# Antibody Fv substitutions at the MerR-type domain of TipA

A glutamate near the end of a helix was the most distinctive residue of the target site, with its side chain held by one antibody chain and its backbone by the other. The target was the MerR-type helix-turn-helix domain of TipA, a transcriptional activator from Streptomyces coelicolor. No experiments were involved, and all structures and binding effects were computed.

Target sequence: MSYSVGQVAGFAGVTVRTLHHYDDIGLLVPSERSHAGHRRYSDADLDRLQQILFYRELGFPLDEVAALLDD

Starting Fv: VH: EVQLVQSGAEVKKPGASVKVSCKASGYTLTDHAIHWVRQAPGQGLEWIGYIGPRNDITTYARKFQGRVTMTADTSTSTVYMELSSLRSEDTAVYYCARSLLGAIFSWGYWGQGTLVTVSS VL: DVQVTQSPSSLSASVGDRVTITCRSSQSLLSDDGDEVLSWYLHKPGKAPQLLIYEASNRASGVPDRFSGSGSGTDFTLTISSLQPEDFATYYCQQSVGKPRTFGQGTKVEIK

Computed backbone of the complex, before any changes:
Amino acid sequence: MSYSVGQVAGFAGVTVRTLHHYDDIGLLVPSERSHAGHRRYSDADLDRLQQILFYRELGFPLDEVAALLDD
Amino acid sequence: EVQLVQSGAEVKKPGASVKVSCKASGYTLTDHAIHWVRQAPGQGLEWIGYIGPRNDITTYARKFQGRVTMTADTSTSTVYMELSSLRSEDTAVYYCARSLLGAIFSWGYWGQGTLVTVSS
Amino acid sequence: DVQVTQSPSSLSASVGDRVTITCRSSQSLLSDDGDEVLSWYLHKPGKAPQLLIYEASNRASGVPDRFSGSGSGTDFTLTISSLQPEDFATYYCQQSVGKPRTFGQGTKVEIK
């Protein structure tokens, strides 16, 4: 399944700006782009986002979250 | 619908242990932390700690360090909080709680509470 | 540890009154992302706590417009613009910027 940035923002309860920021810093990079160049997220991307938000709730800074998930 | 359902009331003697369960439904247990909060009679709310069920990451308030253990069973979607070396001051209603979607630092889902009574 | 202290400890008010409760933190509750990590809960005997306000100023879903939150840094306020009979309860502020998470001591609101 493939999702728009707006759909992902709705599912996860985050802003589109947050998703853009995570993409810009390489923490959550959408798996694909549409013909028009719009971000497309996979089910695996949604799973990673949930893990990011899980560690954020526990108080981990974003750089530590990246290290934990990339191990 | 997200629900947290806790085990029933317990009566314990001083020095014993209690293990309270919190069964989660309506979401995947490993996606969110479960926090534990208690309220003793005539007292305010007190945070005990949390468990992150994905990796069993735990953090406990200093007051409870060494007496509390939190565990998760993902196969039954259940979190447990065990408090040992019970004293009369541990008499309280114990709650499990989970964050609200879009507000990861705030707890919008709560269990119904479990009364633990420690009688001398 | 980050401490949060509420004022007053209790108050009595009439239906229709404007009620203000303050919460002061021992250190800033501003996160690195610019969010004020301060929540307000309502608690009635025999019921689980209910989230009213998250991130200092956002009403949780289903919370009436008469509830509002404000503040930044170390000083925060919960306001009930027109008190209703169902609003008698104990109110708690709670911070999640630090570990441990901590609650204020509570403010009991009694309706005359």
């Amino acid at each position: 399944m493939s999702y728009s940035v707006g759909q992902v923002a709705g599912f996860a309860g985050v802003t589109v700006r947050t998703l853009h920021h995570y993409d810009d810093i390489g923490l959550l990079v959408p798996s694909e782009r549409s013909h028009a160049g719009h971000r497309r997220y996979s089910d695996a991307d949604l799973d990673r986002l949930q893990q990011i938000l899980f560690y954020r709730e526990l108080g981990f800074p974003l750089d530590e979250v990246a290290a934990l998930l990339d191990d | 619908e997200v629900q947290l359902v806790q085990s029933g009331a317990e009566v314990k003697k001083p020095g014993a242990s209690v293990k309270v369960s919190c069964k989660a439904s309506g979401y995947t247990l490993t996606d969110h932390a479960i926090h534990w909060v208690r309220q003793a009679p005539g007292q305010g709310l007190e945070w005990i700690g949390y468990i992150g069920p994905r990796n069993d990451i735990t953090t406990y308030a200093r007051k409870f360090q060494g007496r509390v253990t939190m565990t998760a069973d993902t196969s039954t979607s259940t979190v447990y909080m065990e408090l040992s070396s019970l004293r009369s001051e541990d008499t309280a209603v114990y709650y499990c709680a989970r964050s609200l979607l879009g507000a990861i630092f705030s707890w919008g889902y709560w269990g119904q509470g479990t009364l633990v009574t420690v009688s001398s | 540890d980050v401490q949060v202290t509420q004022s007053p400890s209790s108050l009595s008010a009439s239906v229709g009154d404007r009620v203000t409760i303050t919460c002061r933190s021992s250190q800033s509750l501003l996160s690195d992302d610019g969010d004020e990590v301060l929540s307000w809960y309502l608690h009635k005997p025999g019921k689980a706590p209910q989230l009213l306000i998250y991130e200092a100023s956002n009403r949780a879903s289903g919370v009436p417009d008469r509830f509002s939150g404000s503040g930044s840094g170390t000083d925060f306020t919960l306001t009930i613009s027109s008190l209703q009979p169902e609003d008698f309860a104990t109110y708690y502020c709670q911070q999640s910027v630090g570990k441990p998470r901590t609650f204020g001591q509570g403010t009991k609101v009694e309706i005359k």

Residues were numbered sequentially along each chain, rather than by an antibody scheme. Binder residues were labelled VH or VL, and target residues were left without a chain label.

In the starting model, the glutamate, E57, formed hydrogen bonds with VH H35 and VH S99 and, through its backbone, with VL R101. CDR-H2 lay against F54, Y55 and L58. Nearby, R56 formed a salt bridge with VL D33 and rested against VH I104 and VH F105.

## 1. VH S99K

VH S99K replaced a CDR-H3 serine that was hydrogen-bonded to E57. The substitution was predicted to destabilize the complex and was dropped. No reliable pose emerged. Although lysine complements glutamate in charge, its long side chain may not have fitted the space occupied by serine.

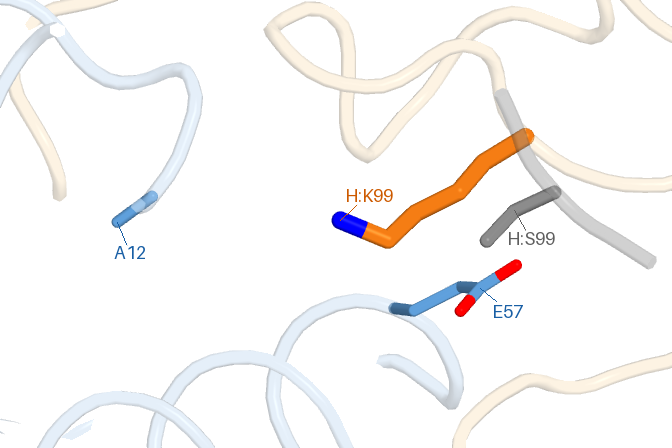
VH S99K is shown with target A12 and E57, the old side chain in gray, the new one in orange and target residues in blue. Only one of the repeated predictions is pictured each time, with dashes for its possible hydrogen bonds; the discussion ignores those that don't recur across predictions.

## 2. VL G34L

VL G34L added a side chain at a CDR-L1 position with no consistent target contact. It left the predicted interaction about as strong as before, so the starting design was retained. The leucine lay against R17 and H21, and its backbone formed a hydrogen bond with R17. These contacts, and others gained elsewhere, brought no evident benefit.

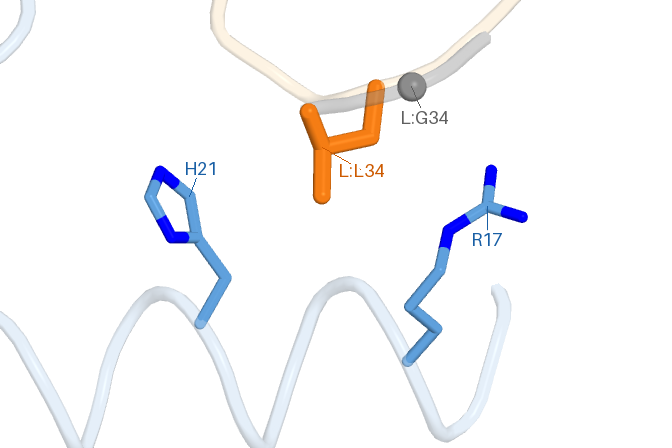
VL G34L is shown with target R17 and H21.

## 3. VH G52A/S99A and VL G34L

This variant combined VL G34L with VH G52A/S99A, replacing a glycine that grazed F54 and the serine bonded to E57. The predicted consequence for complex formation was negligible, and none of the substitutions was kept.

VH A52 packed against F54 and L58, and VL L34 again met R17 and H21. However, VH A99 could not make the serine's hydrogen bond, and VH I57 lost contact with L58. Gains and losses may have cancelled. The tolerance of alanine here suggested that the problem with lysine at VH 99 went beyond the missing hydroxyl.

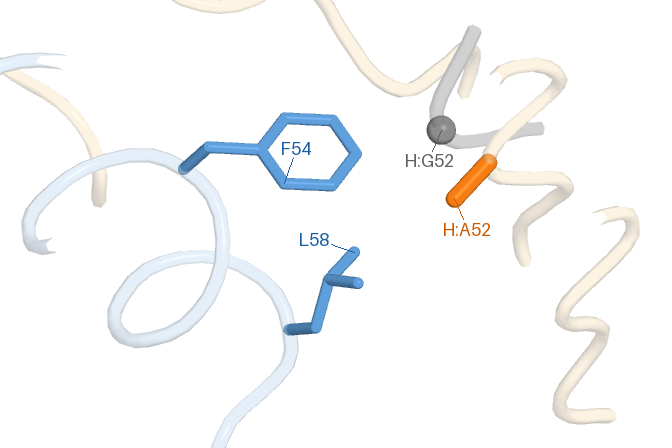
VH G52A is shown with target F54 and L58.

## 4. VH L101P

VH L101P altered a CDR-H3 leucine that lightly touched F11, A12 and G13. Modelled engagement of the target persisted essentially unchanged, and the variant was set aside. Proline made no lasting target contact, while VH R54 gained a hydrogen bond to Q51 and VL K99 reached G59. The leucine probably contributed little in this background.

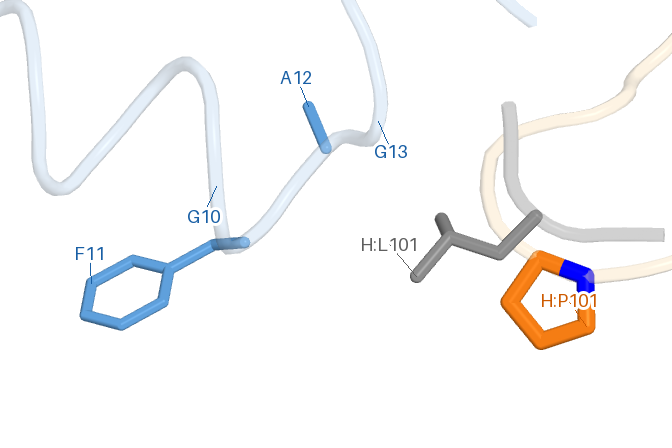
VH L101P is shown with target G10, F11, A12 and G13.

## 5. VH D31M

VH D31M replaced a CDR-H1 aspartate that rested against Q50. Versus the best design so far, still the starting Fv, the variant was predicted to bind about equally well and was not adopted. Methionine kept the Q50 contact, which apparently did not require a negative charge. A backbone hydrogen bond appeared between VH G102 and G13, while the bond from VH H35 to E57 disappeared.

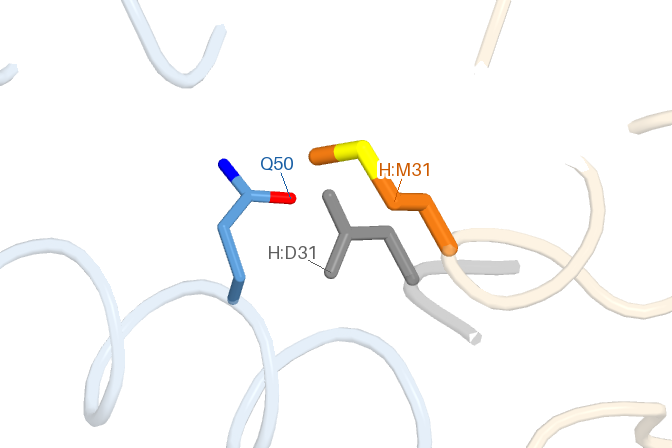
VH D31M is shown with target Q50.

## 6. VL R101Y

VL R101Y removed the CDR-L3 arginine that was hydrogen-bonded to the E57 backbone. The computed outcome was a large destabilization of the complex, so arginine stayed. The variant could not be placed on the target with confidence. Arginine is a long, flexible donor suited to backbone carbonyls near the end of a helix, and a rigid, neutral tyrosine probably could not reproduce that interaction.

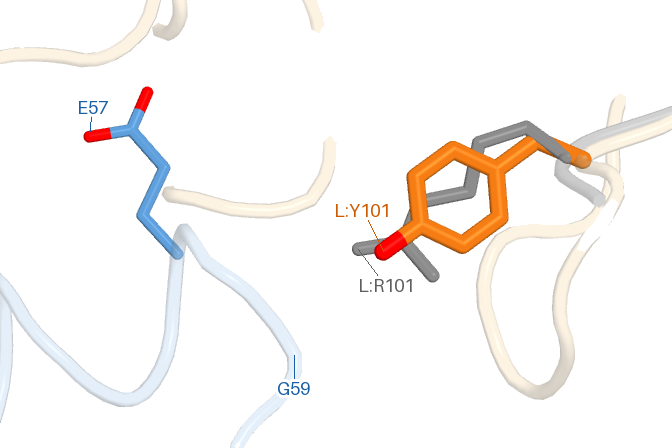
VL R101Y is shown with target E57 and G59.

## 7. VH D31N/G52A and VL G34L

VH D31N/G52A and VL G34L replaced, respectively, the aspartate on Q50, the glycine grazing F54 and a glycine without a regular partner. Together they strengthened the predicted interaction, and all three were carried forward.

VH A52 packed against F54 and L58, VL L34 met R17 and H21, and VH N31 only brushed F54. The backbones of VL D32 and VL D33 gained hydrogen bonds to H21 and T18, respectively, while VH I57 left L58. A methyl group plausibly suited the hydrophobic patch at F54 and L58, but variant 3 had also carried VH G52A and VL G34L, without benefit. Adding VH N31, retaining VH S99 or both could have made the difference.

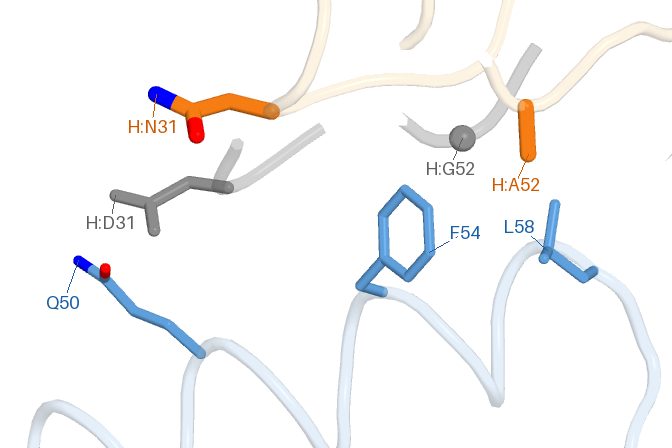
VH D31N/G52A is shown with target Q50, F54 and L58.

## 8. VL P100L

VL P100L replaced a CDR-L3 proline that had no persistent contact with the target. Its predicted consequence for complex formation was a large gain, and the variant became the best design so far.

The leucine made no persistent contact either. Elsewhere, VL K99 reached F60, VL D32 bonded to the L62 backbone and VH I57 returned to L58. Contacts were lost between VH H35 and E57, VH I104 and L53, and VL D33 and T18. This exchange did not clearly explain so large a gain. Removing the proline's backbone constraint may have let its neighbours, VL K99 and VL R101, sit more favorably.

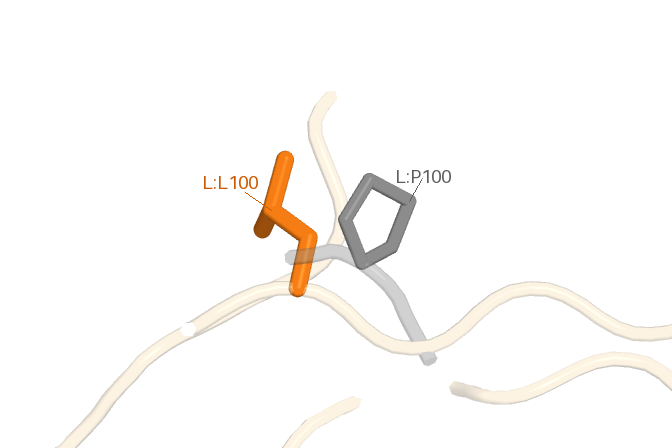
VL P100L is shown with no target residue near enough to be drawn.

## 9. VH N55W

VH N55W enlarged a CDR-H2 residue that was hydrogen-bonded to Y55. Predicted engagement of the target intensified slightly, and tryptophan was carried forward.

It kept a hydrogen bond to Y55 while spreading across Q51, F54, Y55 and L58. The indole offers both a broad nonpolar face and an NH donor, which probably suited this aromatic patch. The loss of the bond from VH S99 to E57, and of CDR-L1 contacts with H21, may have limited the benefit.

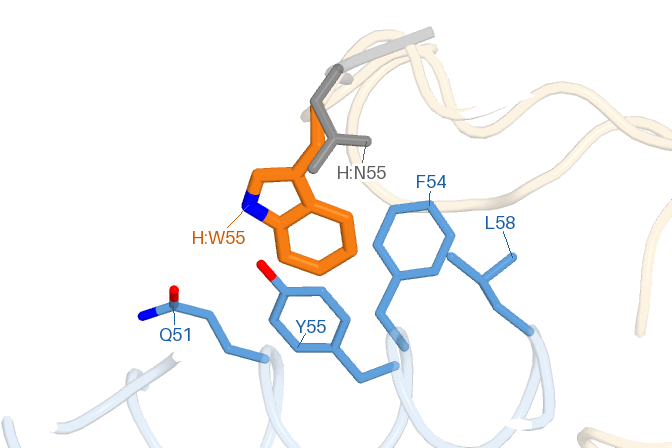
VH N55W is shown with target Q51, F54, Y55 and L58.

## 10. VH N31M/R54S/W55I

VH N31M/R54S/W55I replaced the asparagine skimming Q50 and F54, the arginine lying against Q51 and F54, and the tryptophan bonded to Y55. Versus the best design so far, the variant was predicted to be a slightly weaker binder and was dropped.

VH M31 and VH S54 only grazed F54. VH I55 still met F54 and Y55, but lacked the hydrogen bond and the reach to Q51 and L58. Reduced coverage of this helix was a likely cause, although the individual effects could not be separated.

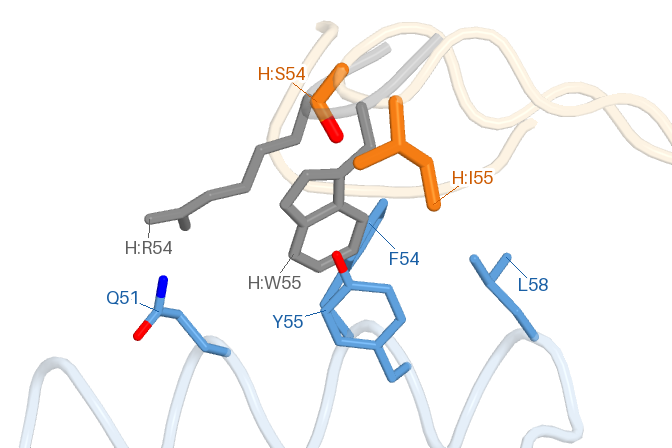
VH R54S/W55I is shown with target Q51, F54, Y55 and L58.

## 11. VH A52V/S99N/F105E

VH A52V/S99N/F105E changed the alanine against F54 and L58, the serine now barely reaching E57, and the phenylalanine against R56. The combination was predicted to destabilize the complex severely and was rejected.

No dependable pose was available to explain the result. Valine and asparagine may have crowded positions suited to small residues, and glutamate, despite its complementary charge, may have been a poor substitute for an aromatic ring beside R56.

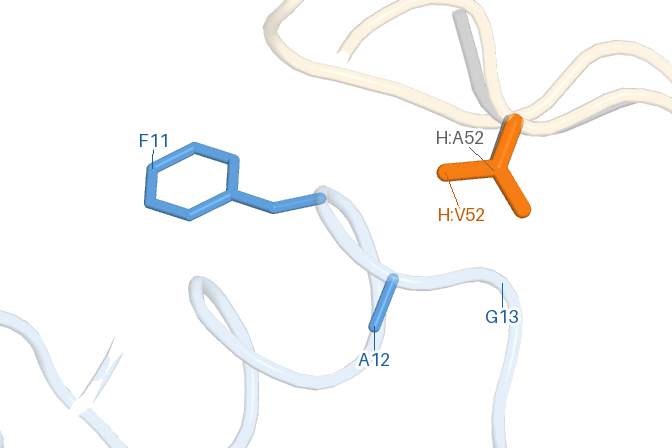
VH A52V is shown with target F11, A12 and G13.

## 12. VH N31D/A52G and VL K99R

VH N31D/A52G restored two starting residues near F54, while VL K99R replaced a lysine that by now lay along G59 and F60 and formed a salt bridge with E64. These substitutions weakened the predicted interaction and were not kept.

VL R99 preserved the packing but not the salt bridge, despite having the same charge. VH G52 made only marginal contact with F54 and L58, and VH W55 lost its Y55 hydrogen bond and its L58 contact. Changes in either chain could have been responsible.

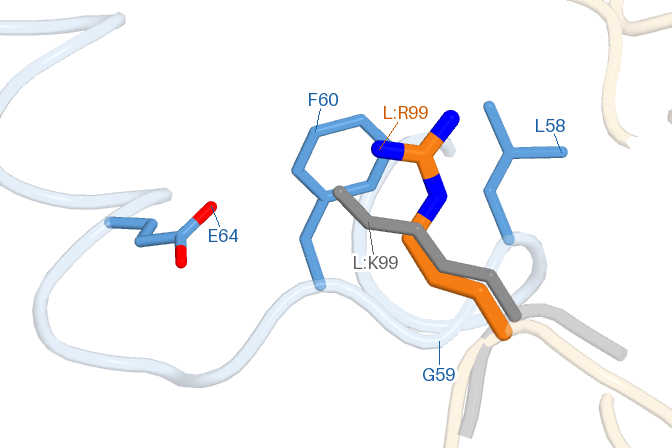
VL K99R is shown with target L58, G59, F60 and E64.

## 13. VH L101Q and VL G98L/R101A

VH L101Q replaced the leucine now resting on A12 and G13. VL G98L/R101A changed a glycine grazing L58 and G59 and the arginine bonded to the E57 backbone. The computed consequence for complex formation was a large loss, and the variant was discarded.

The Fv adopted a different pose, with VH Q101 against G6 and neither new VL residue in regular contact. Loss of the arginine was a plausible cause given variant 6, although the other substitutions may have contributed.

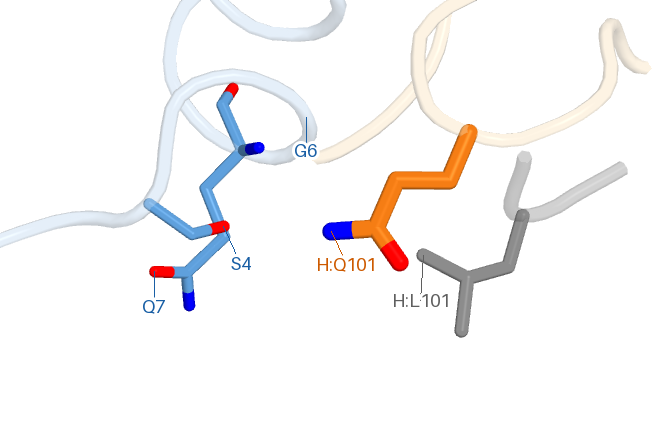
VH L101Q is shown with target S4, G6 and Q7.

## 14. VH W55L and VL D32I/K99N

VH W55L removed the tryptophan from the aromatic patch, and VL D32I/K99N replaced the residues bonded to the L62 backbone and to E64. Predicted engagement of the target waned sharply, and the best design so far was retained.

VH L55 covered only F54 and Y55, and VL N99 merely brushed L58 and G59. VL I32 packed against R56, P61 and L62 and made a backbone hydrogen bond to H21, but lost the bond to L62. Renewed bonds from VH H35 and VH S99 to E57 apparently could not offset these combined losses.

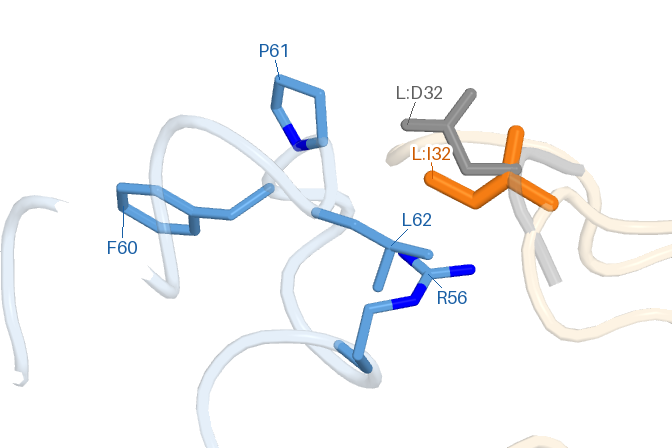
VL D32I is shown with target R56, F60, P61 and L62.

## 15. VH T30M/W55R/G102Y

VH T30M/W55R/G102Y replaced a threonine at the edge of F54, the tryptophan bonded to Y55, and a glycine lightly touching A12 and G13. Versus the best design so far, the variant was predicted to be the weaker binder and was not adopted.

VH M30 remained peripheral, and VH Y102 met G13 while VH L101 lost A12 and G13. VH R55 bonded to and lay against Y55 but did not cover Q51, F54 or L58. Reduced packing there, disturbance of CDR-H3 or both probably accounted for the decline.

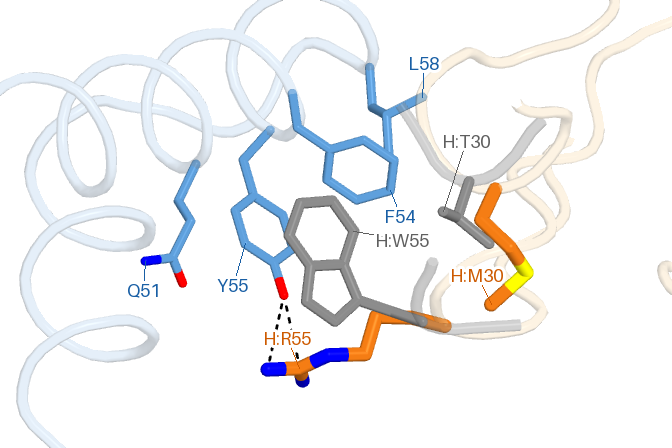
VH T30M/W55R is shown with target Q51, F54, Y55 and L58.

## The best design and what the predictions favored

Variant 9 was the best design overall, carrying VH D31N/G52A/N55W and VL G34L/P100L. It was predicted to bind far better than the starting Fv, and its interface was modelled with moderate confidence.

Final Fv: VH: EVQLVQSGAEVKKPGASVKVSCKASGYTLTNHAIHWVRQAPGQGLEWIGYIAPRWDITTYARKFQGRVTMTADTSTSTVYMELSSLRSEDTAVYYCARSLLGAIFSWGYWGQGTLVTVSS VL: DVQVTQSPSSLSASVGDRVTITCRSSQSLLSDDLDEVLSWYLHKPGKAPQLLIYEASNRASGVPDRFSGSGSGTDFTLTISSLQPEDFATYYCQQSVGKLRTFGQGTKVEIK

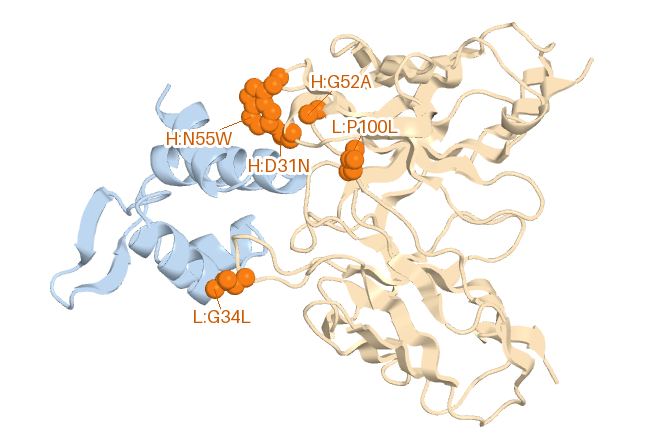
The whole final complex is shown with the target in pale blue, the binder in pale orange and side chains that differ from the start as orange spheres.

The predictions favored broad coverage of Q51, F54, Y55 and L58 by CDR-H2, with a small alanine at VH 52 and a large, hydrogen-bonding aromatic at VH 55, supported by VH Y50, VH R54 and VH I57. Around R56, the favored design combined nonpolar VH I104 and VH F105 with acidic VL D33. Its other polar anchors were VL R101 at the E57 backbone, VL K99 at E64 and VL D32 at the L62 backbone. Leucine was strongly preferred to proline at VL 100, apparently through an indirect effect.

The clearest substitutions to avoid were lysine at VH 99 and tyrosine in place of VL R101. On the less direct evidence of combined substitutions, the predictions also disfavored giving up VH W55, VH F105 or VL K99. Added contact near R17 and H21 was not enough alone, and the favored binder kept its hold on the helix end and loop around E57.